# Fitting a minibinder to NsrR

A phenylalanine sits on one of NsrR's helices, with a leucine next to it and a proline just before it. Along with a nearby tyrosine, these form a greasy patch flanked by lysines. NsrR is a helix-turn-helix transcriptional repressor, here from Bacteroidota, and the design aimed at this patch was a 63-residue minibinder.

Target sequence: MLSKTCEYALRAMIYIAQQSRDGSMINIKEVAGKINSPELFIGKILQGLSKQGFLQSSKGRYGGFYISDDDARHSLADIITAIDGDKMFQGCGLGLAFCSETNPCPIHNTYKEARDQLQEIYGKTTLSQFRIENSMEKLQLRRE

Starting binder: GLSPEDRDERFDEIIRLLDRYFADNGDDDDDDDDDRMDRAYRKAEQFYDNGDLEEFLAFLAAL

Modelled complex:
């Protein structure tokens, strides 16, 4: 299960990817409004991701964030791992300390199958996929 | 426990309160304030995960 921090991070990164195809900077107030997040909260998240190389940032009144072509090659799974670690992709379905193929928990095979599907979904979805020139406003990143 | 919807509303309320607090009481150039923000948002996540209200309130009182 994604952390709340990671949920906000993914929505923010998708939005910034959509909006920054021309190298345009997106200010924090716009990002926060689009995903219904407090500004300082999402600002701390995005600054942390920028330090880890997932997006670019600049300071000042006209500063903000953008995602370069190189940044856009990152998958959603890369972002999840940066924030939450590998727990979603490698953790036990019953919360045991580790996943064991030789001494599996009672639901290991079924849980692993579902977990591998999640890895495929998030691992195949790159930020570049959200930089579609003709349909950028169609995706919902907040309710209502 | 709270329902998933109530937990999400609780988390959203908490991070908005923390944002207001740090906006009013923070110094942008103070590394200690930056660390306090990071710890506060992580503590809110921990409270969302485990529901330990007493631990969370104790953290807020020391903030």
């Amino acid at each position: 299960m994604l952390s709340k921090t990671c949920e906000y991070a993914l929505r923010a990164m998708i939005y910034i990817a959509q909006q920054s195809r021309d190298g345009s900077m997106i200010n924090i107030k716009e990002v926060a409004g689009k995903i219904n997040s407090p500004e300082l909260f999402i600002g701390k998240i995005l600054q942390g991701l920028s330090k880890q190389g997932f997006l670019q940032s600049s300071k000042g009144r006209y500063g903000g964030f953008y995602i370069s072509d190189d940044d856009a090659r990152h998958s959603l799974a890369d972002i999840i791992t940066a924030i939450d670690g590998d727990k979603m992709f490698q953790g036990c379905g019953l919360g045991l300390a580790f996943c064991s193929e030789t001494n599996p928990c009672p639901i290991h095979n079924t849980y692993k199958e579902a977990r591998d599907q999640l890895q495929e979904i998030y691992g195949k979805t790159t930020l570049s996929q959200f930089r579609i020139e003709n349909s950028m406003e169609k995706l919902q990143l907040r309710r209502e | 426990g709270l329902s998933p919807e109530d937990r999400d509303e609780r988390f959203d309320e908490i991070i908005r309160l923390l944002d207001r607090y740090f906006a009013d009481n923070g110094d942008d150039d103070d590394d200690d304030d930056d660390d306090r923000m990071d710890r506060a948002y992580r503590k809110a996540e921990q409270f969302y995960d485990n529901g330990d209200l007493e631990e969370f309130l104790a953290f807020l009182a020391a903030l």

All structures and outcomes here were computed rather than measured, with each change in binding reflecting how a structure prediction model judged the variant's interface.

The binder's first helix laid Phe11 and Ile15 against the target's Tyr8 and Phe41, while binder Asp19 hydrogen-bonded to the backbone of target residues 39 to 41. Its second helix added Met37 and Tyr41 around target Leu40. Binder Asp8 paired with target Lys4, and binder Asp34 and Asp38 with target Lys44.

A script chose each pair of binder mutations and applied it to the running best, initially the starting design.

## The target's Pro38 loop and N-terminus

Trial 1, Arg16Ser + Glu45Trp, was predicted to impair binding severely. Binder Arg16 had hydrogen-bonded to target Asn36 and rested against Pro38, while binder Glu45 had bonded to the backbone of target Lys4 and Thr5. Serine has little reach, and tryptophan cannot accept hydrogen bonds as a carboxylate does. The model could not place the variant reliably, so its new contacts were unknown.

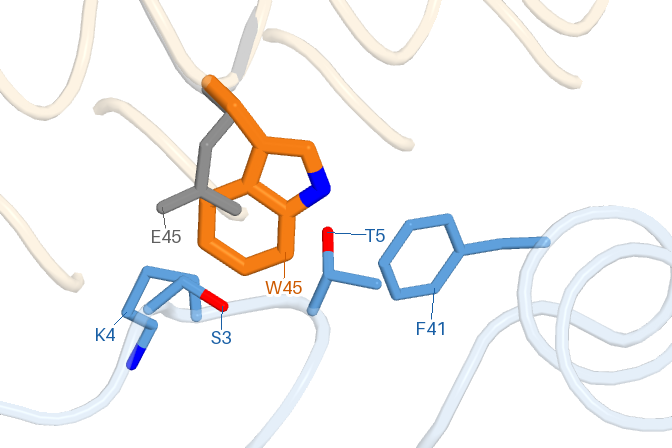
Glu45Trp, laid onto the earlier design's pose, near target Ser3, Lys4, Thr5 and Phe41, with the old side chain gray, the new one orange and target residues blue. In every panel, a dashed line is a polar contact in that particular model; a bond that most other predictions lack is treated as absent in the text.

In trial 2, Ile15Val + Arg16Glu ranked far lower, again without a trustworthy pose. Binder Ile15 had touched target Tyr8, Pro38 and Phe41, and valine offers one carbon fewer to fill that space. Glutamate shortened the neighbouring side chain and reversed its charge. Either could have loosened the first helix.

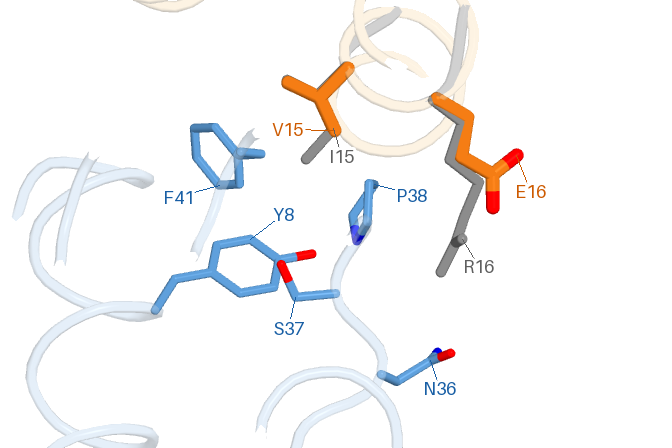
Ile15Val and Arg16Glu beside target Tyr8, Asn36, Ser37, Pro38 and Phe41.

Arg16Thr + Tyr48Trp, in trial 3, brought a large predicted loss. Binder Thr16 only grazed target Pro38 and made no bonds to Asn36, whereas binder Trp48 lay against target Lys4 as the tyrosine had. The contacts suggested that threonine was too short, though the bulkier ring may also have cost something.

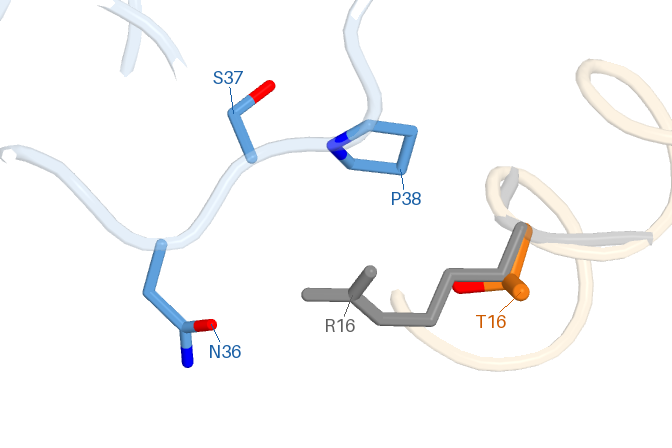
Arg16Thr beside target Asn36, Ser37 and Pro38.

## Around the target's Lys4 and Lys44

Trial 4 combined Asp8Glu + Tyr48Gln, and predicted affinity was much lower. Binder Glu8 kept the salt bridge to target Lys4 but came close to the like charge of target Glu7. Binder Gln48 still touched the lysine, without a ring to cover it. Elsewhere, binder Phe11 left target Tyr8, and backbone hydrogen bonds to target Glu39 and Thr5 disappeared, hinting at a wider shift.

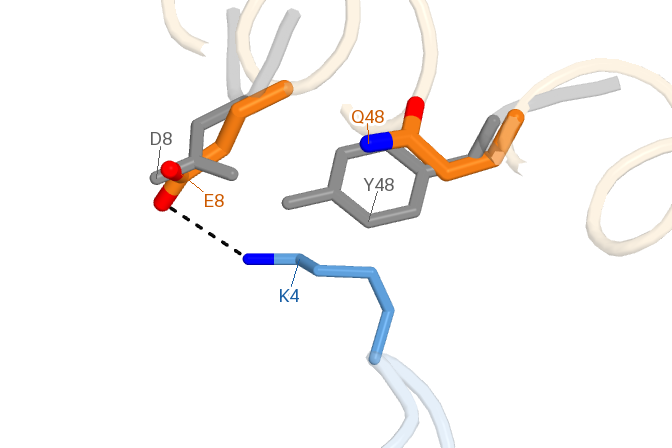
Asp8Glu and Tyr48Gln around target Lys4.

Asp8Gln + Asp34Asn was expected to reduce affinity sharply in trial 5. The two aspartates had formed salt bridges with target Lys4 and Lys44, and neutral amides cannot supply that attraction. No dependable pose emerged, perhaps because both flanks were weakened at once.

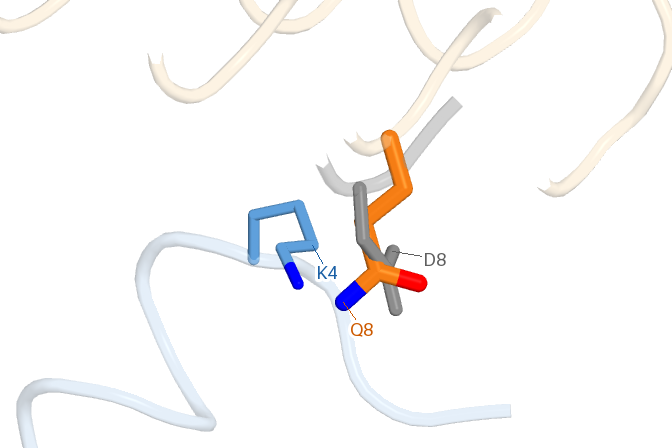
Asp8Gln beside target Lys4.

Trial 6, Phe11Asp + Asp38Trp, also ranked far lower and left the binder's placement uncertain. Binder Phe11 had nestled among target Lys4, Tyr8 and Phe41, a largely nonpolar setting that would be costly for a charge. Tryptophan, meanwhile, removed an acidic partner of target Lys44.

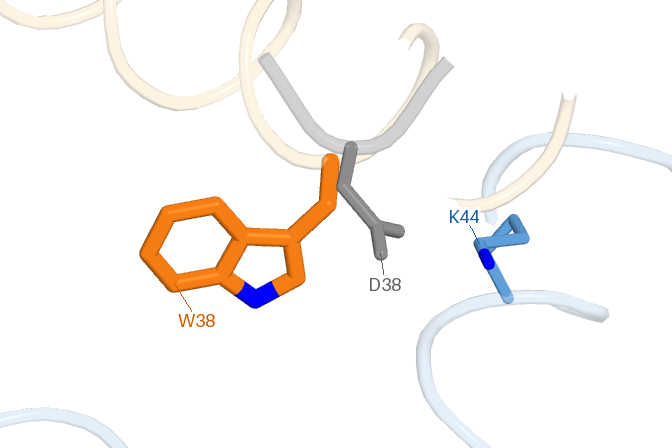
Asp38Trp, laid onto the earlier design's pose, beside target Lys44.

## Across the target's Ser37 and Pro38

In trial 7, Arg16Trp + Asp28Glu was predicted to improve binding. Binder Trp16 gave up the hydrogen bonds to target Asn36 and lay across Ser37 and Pro38. Aromatic rings stack well on proline, which could explain why tryptophan suited a position where the variants with serine, glutamate and threonine had struggled.

Position 28, in the binder's loop, made no lasting target contact before or after, though a contribution could not be excluded. Binder Phe11 lost touch with target Tyr8, and binder Asp19 lost its bond to the backbone of target Phe41. This variant became the running best, and both mutations were carried forward.

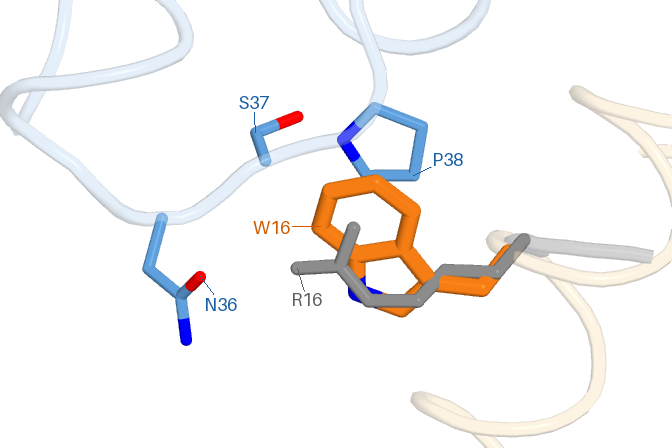
Arg16Trp beside target Asn36, Ser37 and Pro38.

## The start of the target's first helix

Pro4Arg + Glu45Met gave a large predicted loss in trial 8. Binder Arg4 reached target Met1, which the proline had not, and binder Asp12 replaced Asp8 as the partner of target Lys4. Binder Met45 merely brushed target Ser3, Lys4 and Thr5. Backbone NH groups at the start of a helix favor an acceptor such as a carboxylate, so losing the glutamate's hydrogen bonds was a plausible cause.

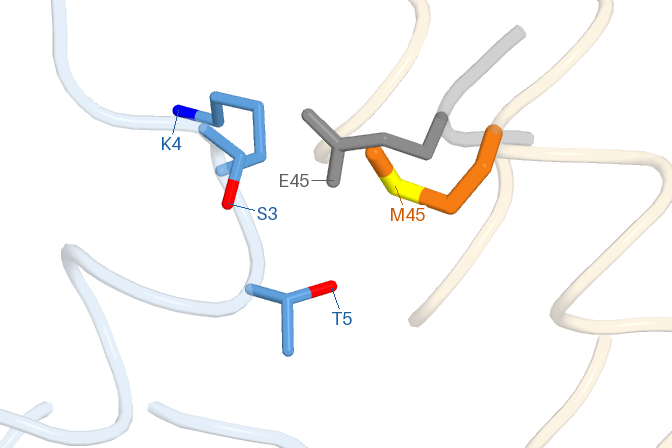
Glu45Met beside target Ser3, Lys4 and Thr5.

With Ile15Val + Glu45Lys in trial 9, predicted affinity was far lower, and the model found no convincing arrangement. Lysine put a positive hydrogen-bond donor where an acceptor had met the target's backbone, close to target Lys4. Valine again trimmed the nonpolar core.

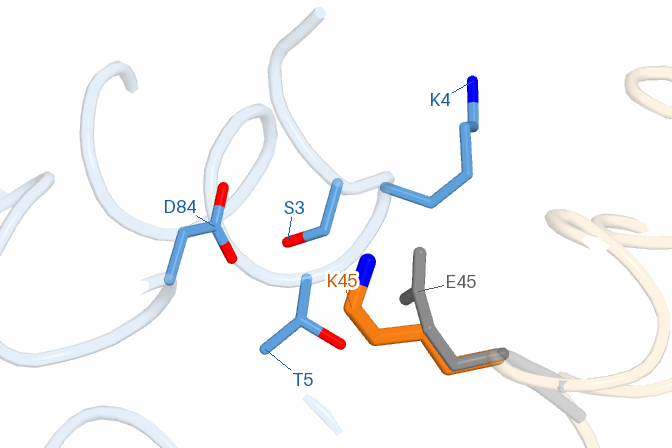
Glu45Lys, laid onto the earlier design's pose, near target Ser3, Lys4, Thr5 and Asp84.

## The central patch and its rim

Trial 10, Asp34His + Tyr41Phe, ranked lower than the running best. Binder His34 hardly reached target Lys44, ending that salt bridge. The binder's new Phe41 stayed against target Leu40 and Phe41, but lost the tyrosine's backbone hydrogen bond and its contact with Lys44. Both changes loosened the hold on that lysine, and this trial could not separate them.

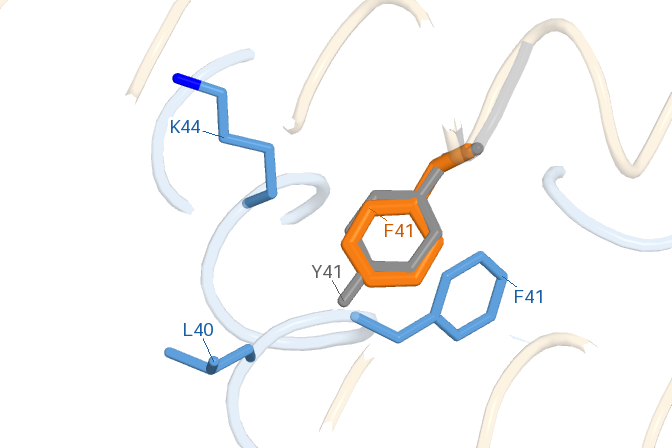
Tyr41Phe among target Leu40, Phe41 and Lys44.

Asp8Ala + Tyr41Trp was predicted to impair binding greatly in trial 11. Binder Ala8 was left with little contact and no salt bridge to target Lys4. Binder Trp41 touched target Leu40, Phe41 and Lys44, but binder Met37 lost Leu40 and Lys44, as though crowded out by the larger ring. Binder Asp19 regained its bond to the backbone of target Phe41, evidently too little to compensate.

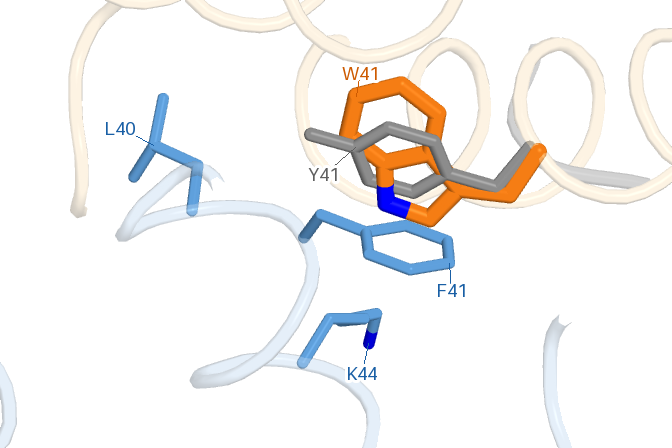
Tyr41Trp among target Leu40, Phe41 and Lys44.

Trial 12 shortened two side chains with Ile15Val + Glu45Asp and was expected to reduce affinity steeply. Binder Val15 kept target Pro38 and Phe41 but no longer reached Tyr8. Binder Asp45 still bonded to the backbone of target Lys4 and to Thr5, yet lost the Thr5 backbone bond and the snug fit against Ser3 and Lys4. Asp19 recovered the same bond as before. Length appeared to matter at one or both mutated positions.

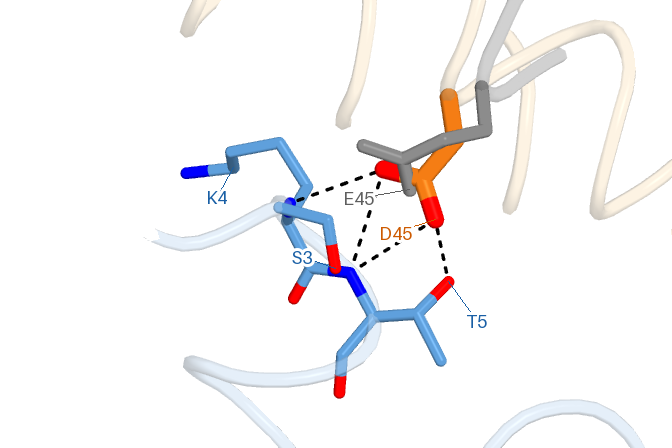
Glu45Asp beside target Ser3, Lys4 and Thr5.

For Asp34Glu + Tyr48Phe, trial 13, the predicted loss was large. Binder Glu34 retained the salt bridge to target Lys44, binder Phe48 remained against target Lys4, and binder Phe11 even recovered target Tyr8. The contacts did not explain this result.

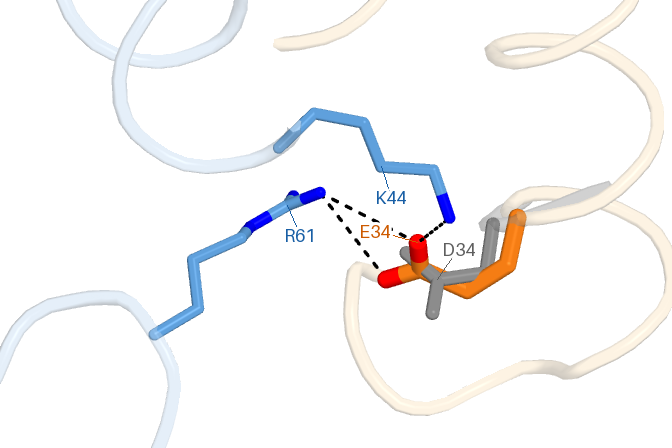
Asp34Glu near target Lys44 and Arg61.

Phe11Met + Tyr41Glu ranked far lower in trial 14, with no reliable placement. Both binder rings had leaned on target Phe41. Methionine is nonpolar but lacks a flat face, and glutamate brought charge to the greasy centre, so the pair probably dismantled much of the core.

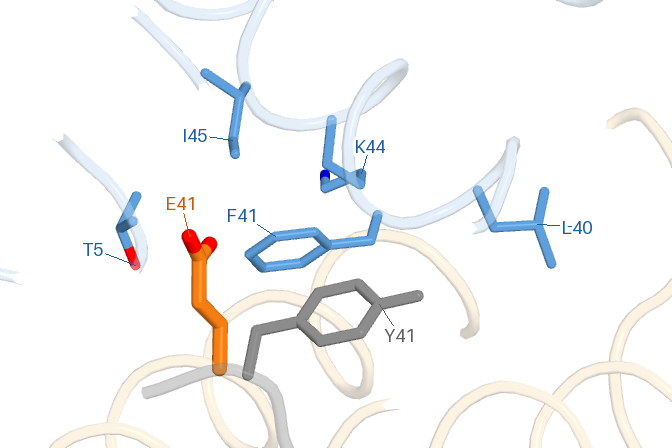
Tyr41Glu, laid onto the earlier design's pose, near target Thr5, Leu40, Phe41, Lys44 and Ile45.

In trial 15, Glu5Ala + Tyr41Phe was expected to enhance affinity. Binder position 5 had no persistent target contact in either form. Binder Phe41 lacked the tyrosine's hydrogen bond but kept its contacts with target Leu40, Phe41 and Lys44. Farther out, binder Glu28 now touched and hydrogen-bonded to target Tyr62, and binder Asp34 gained a salt bridge to target Arg61.

Since trial 10 shared Tyr41Phe, its predicted loss may have come from Asp34His. The gain here could not be assigned to either mutation alone, as helix-favoring alanine might have helped indirectly. Both were carried forward in the new running best.

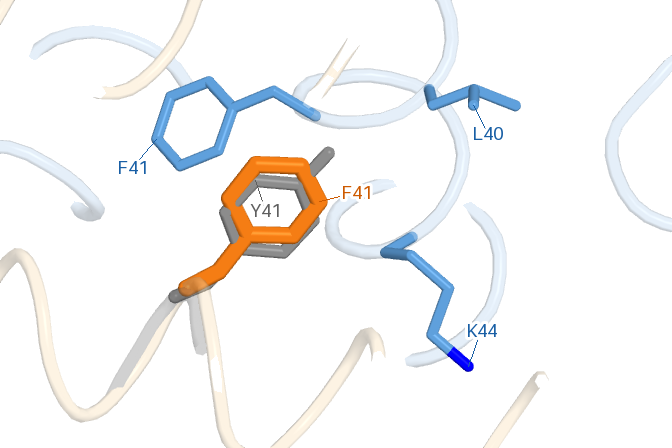
Tyr41Phe among target Leu40, Phe41 and Lys44.

## The target's Lys4 and Tyr62 flanks

Predicted affinity was lower for Pro4Arg + Tyr48Glu in trial 16. Binder Arg4 touched target Met1, binder Glu48 added contact with target Ser3 and a bond to the Lys4 backbone, and binder Trp16 reached target Asn36. However, the salt bridge to target Lys4 passed from binder Asp8 to Asp12, and binder Glu28 let go of target Tyr62. Gains at one edge may have come at the other's expense.

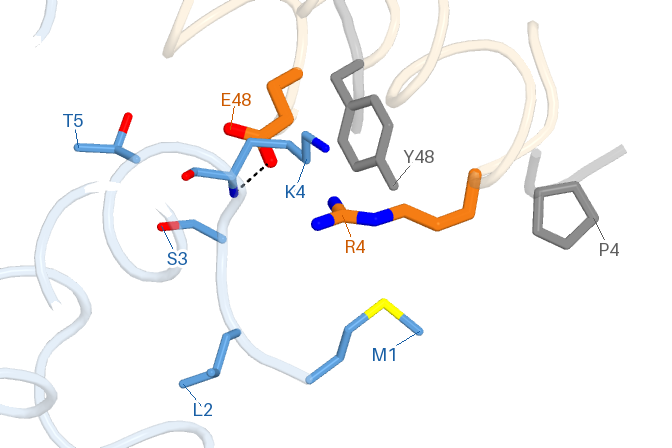
Tyr48Glu and Pro4Arg near target residues Met1 through Thr5.

Trial 17, Asp8Tyr + Asp34Phe, was predicted to impair binding heavily. Binder Tyr8 hydrogen-bonded to target Lys4 and Glu7, and binder Phe34 rested on target Lys44, but the aspartates' salt bridges to Lys4, Lys44 and Arg61 were gone. Binder Glu28 lost target Tyr62 and binder Met37 lost target Lys44, although binder Asp19 regained its bond to the target's Phe41 backbone. Rings seemed poor substitutes for charge along this basic rim.

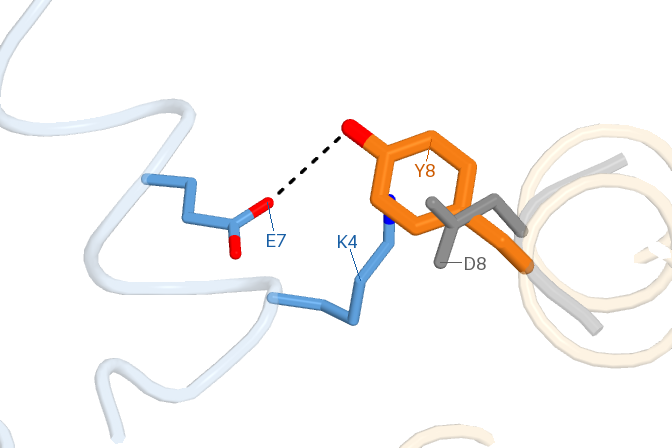
Asp8Tyr beside target Lys4 and Glu7.

Arg20Glu + Tyr48Glu ranked far lower in trial 18. Binder Glu48 again bonded to the backbone of target Lys4, binder Asp12 again took over from Asp8, and the contact with target Tyr62 again vanished. That repetition pointed to Tyr48Glu as a source of the rearrangement. Binder position 20 had no regular target contact either way, leaving the steeper predicted loss unexplained.

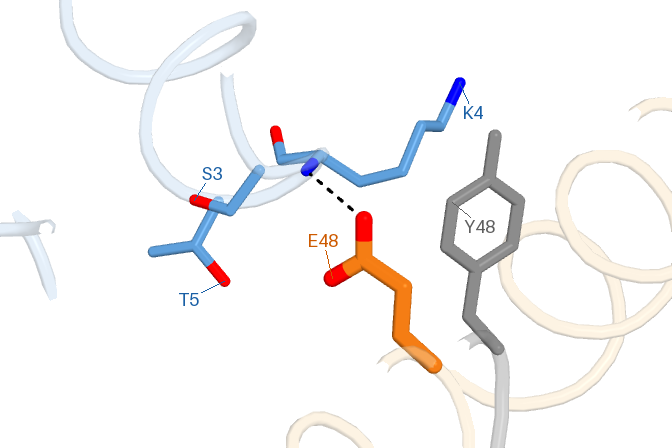
Tyr48Glu beside target Ser3, Lys4 and Thr5.

## What NsrR wants from a binder

The best design overall came from trial 15 and carried Glu5Ala + Arg16Trp + Asp28Glu + Tyr41Phe. It ranked far higher than the start, with a confidently predicted interface.

Final binder: GLSPADRDERFDEIIWLLDRYFADNGDEDDDDDDDRMDRAFRKAEQFYDNGDLEEFLAFLAAL

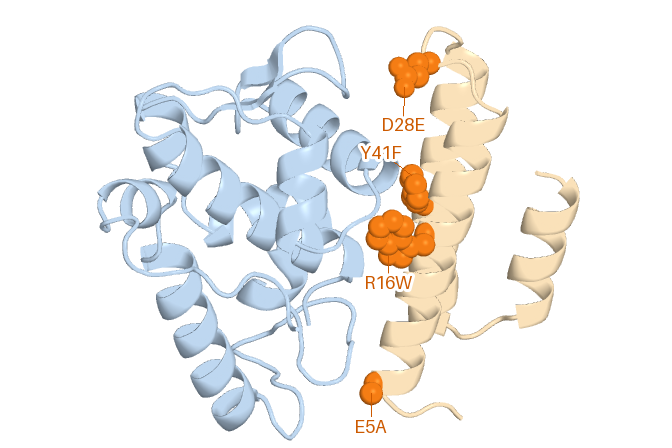
The whole final complex, with the target pale blue, the binder pale orange and the side chains that differ from the start as orange spheres.

Because mutations came in pairs, these preferences are inferences. At the centre, the predictions favor nonpolar cover for target Leu40 and Phe41, supplied by binder Phe11, Ile15, Met37 and Phe41. They also favor a broad ring, binder Trp16, over target Ser37 and Pro38.

Around that core, they favor well-placed acids: binder Asp8 for target Lys4, Asp34 for target Lys44 and Arg61, and a full-length Glu45 for the backbone of target Lys4 and Thr5. The best design also set binder Glu28 against target Tyr62, Tyr48 against target Lys4 and Asp38 against target Lys44. Binder Asp12 and Asp19, never mutated, bonded to target Tyr8 and the Glu39–Leu40 backbone respectively.

The predictions argue against charge at binder positions 11 and 41, tryptophan at 41, valine at 15, short side chains at 16, and replacing Asp8, Asp34, Glu45 or Tyr48. Even swaps between aspartate and glutamate at 8, 34 and 45 came with large predicted losses, so the acids this target favors appear to need the right reach as well as the right charge.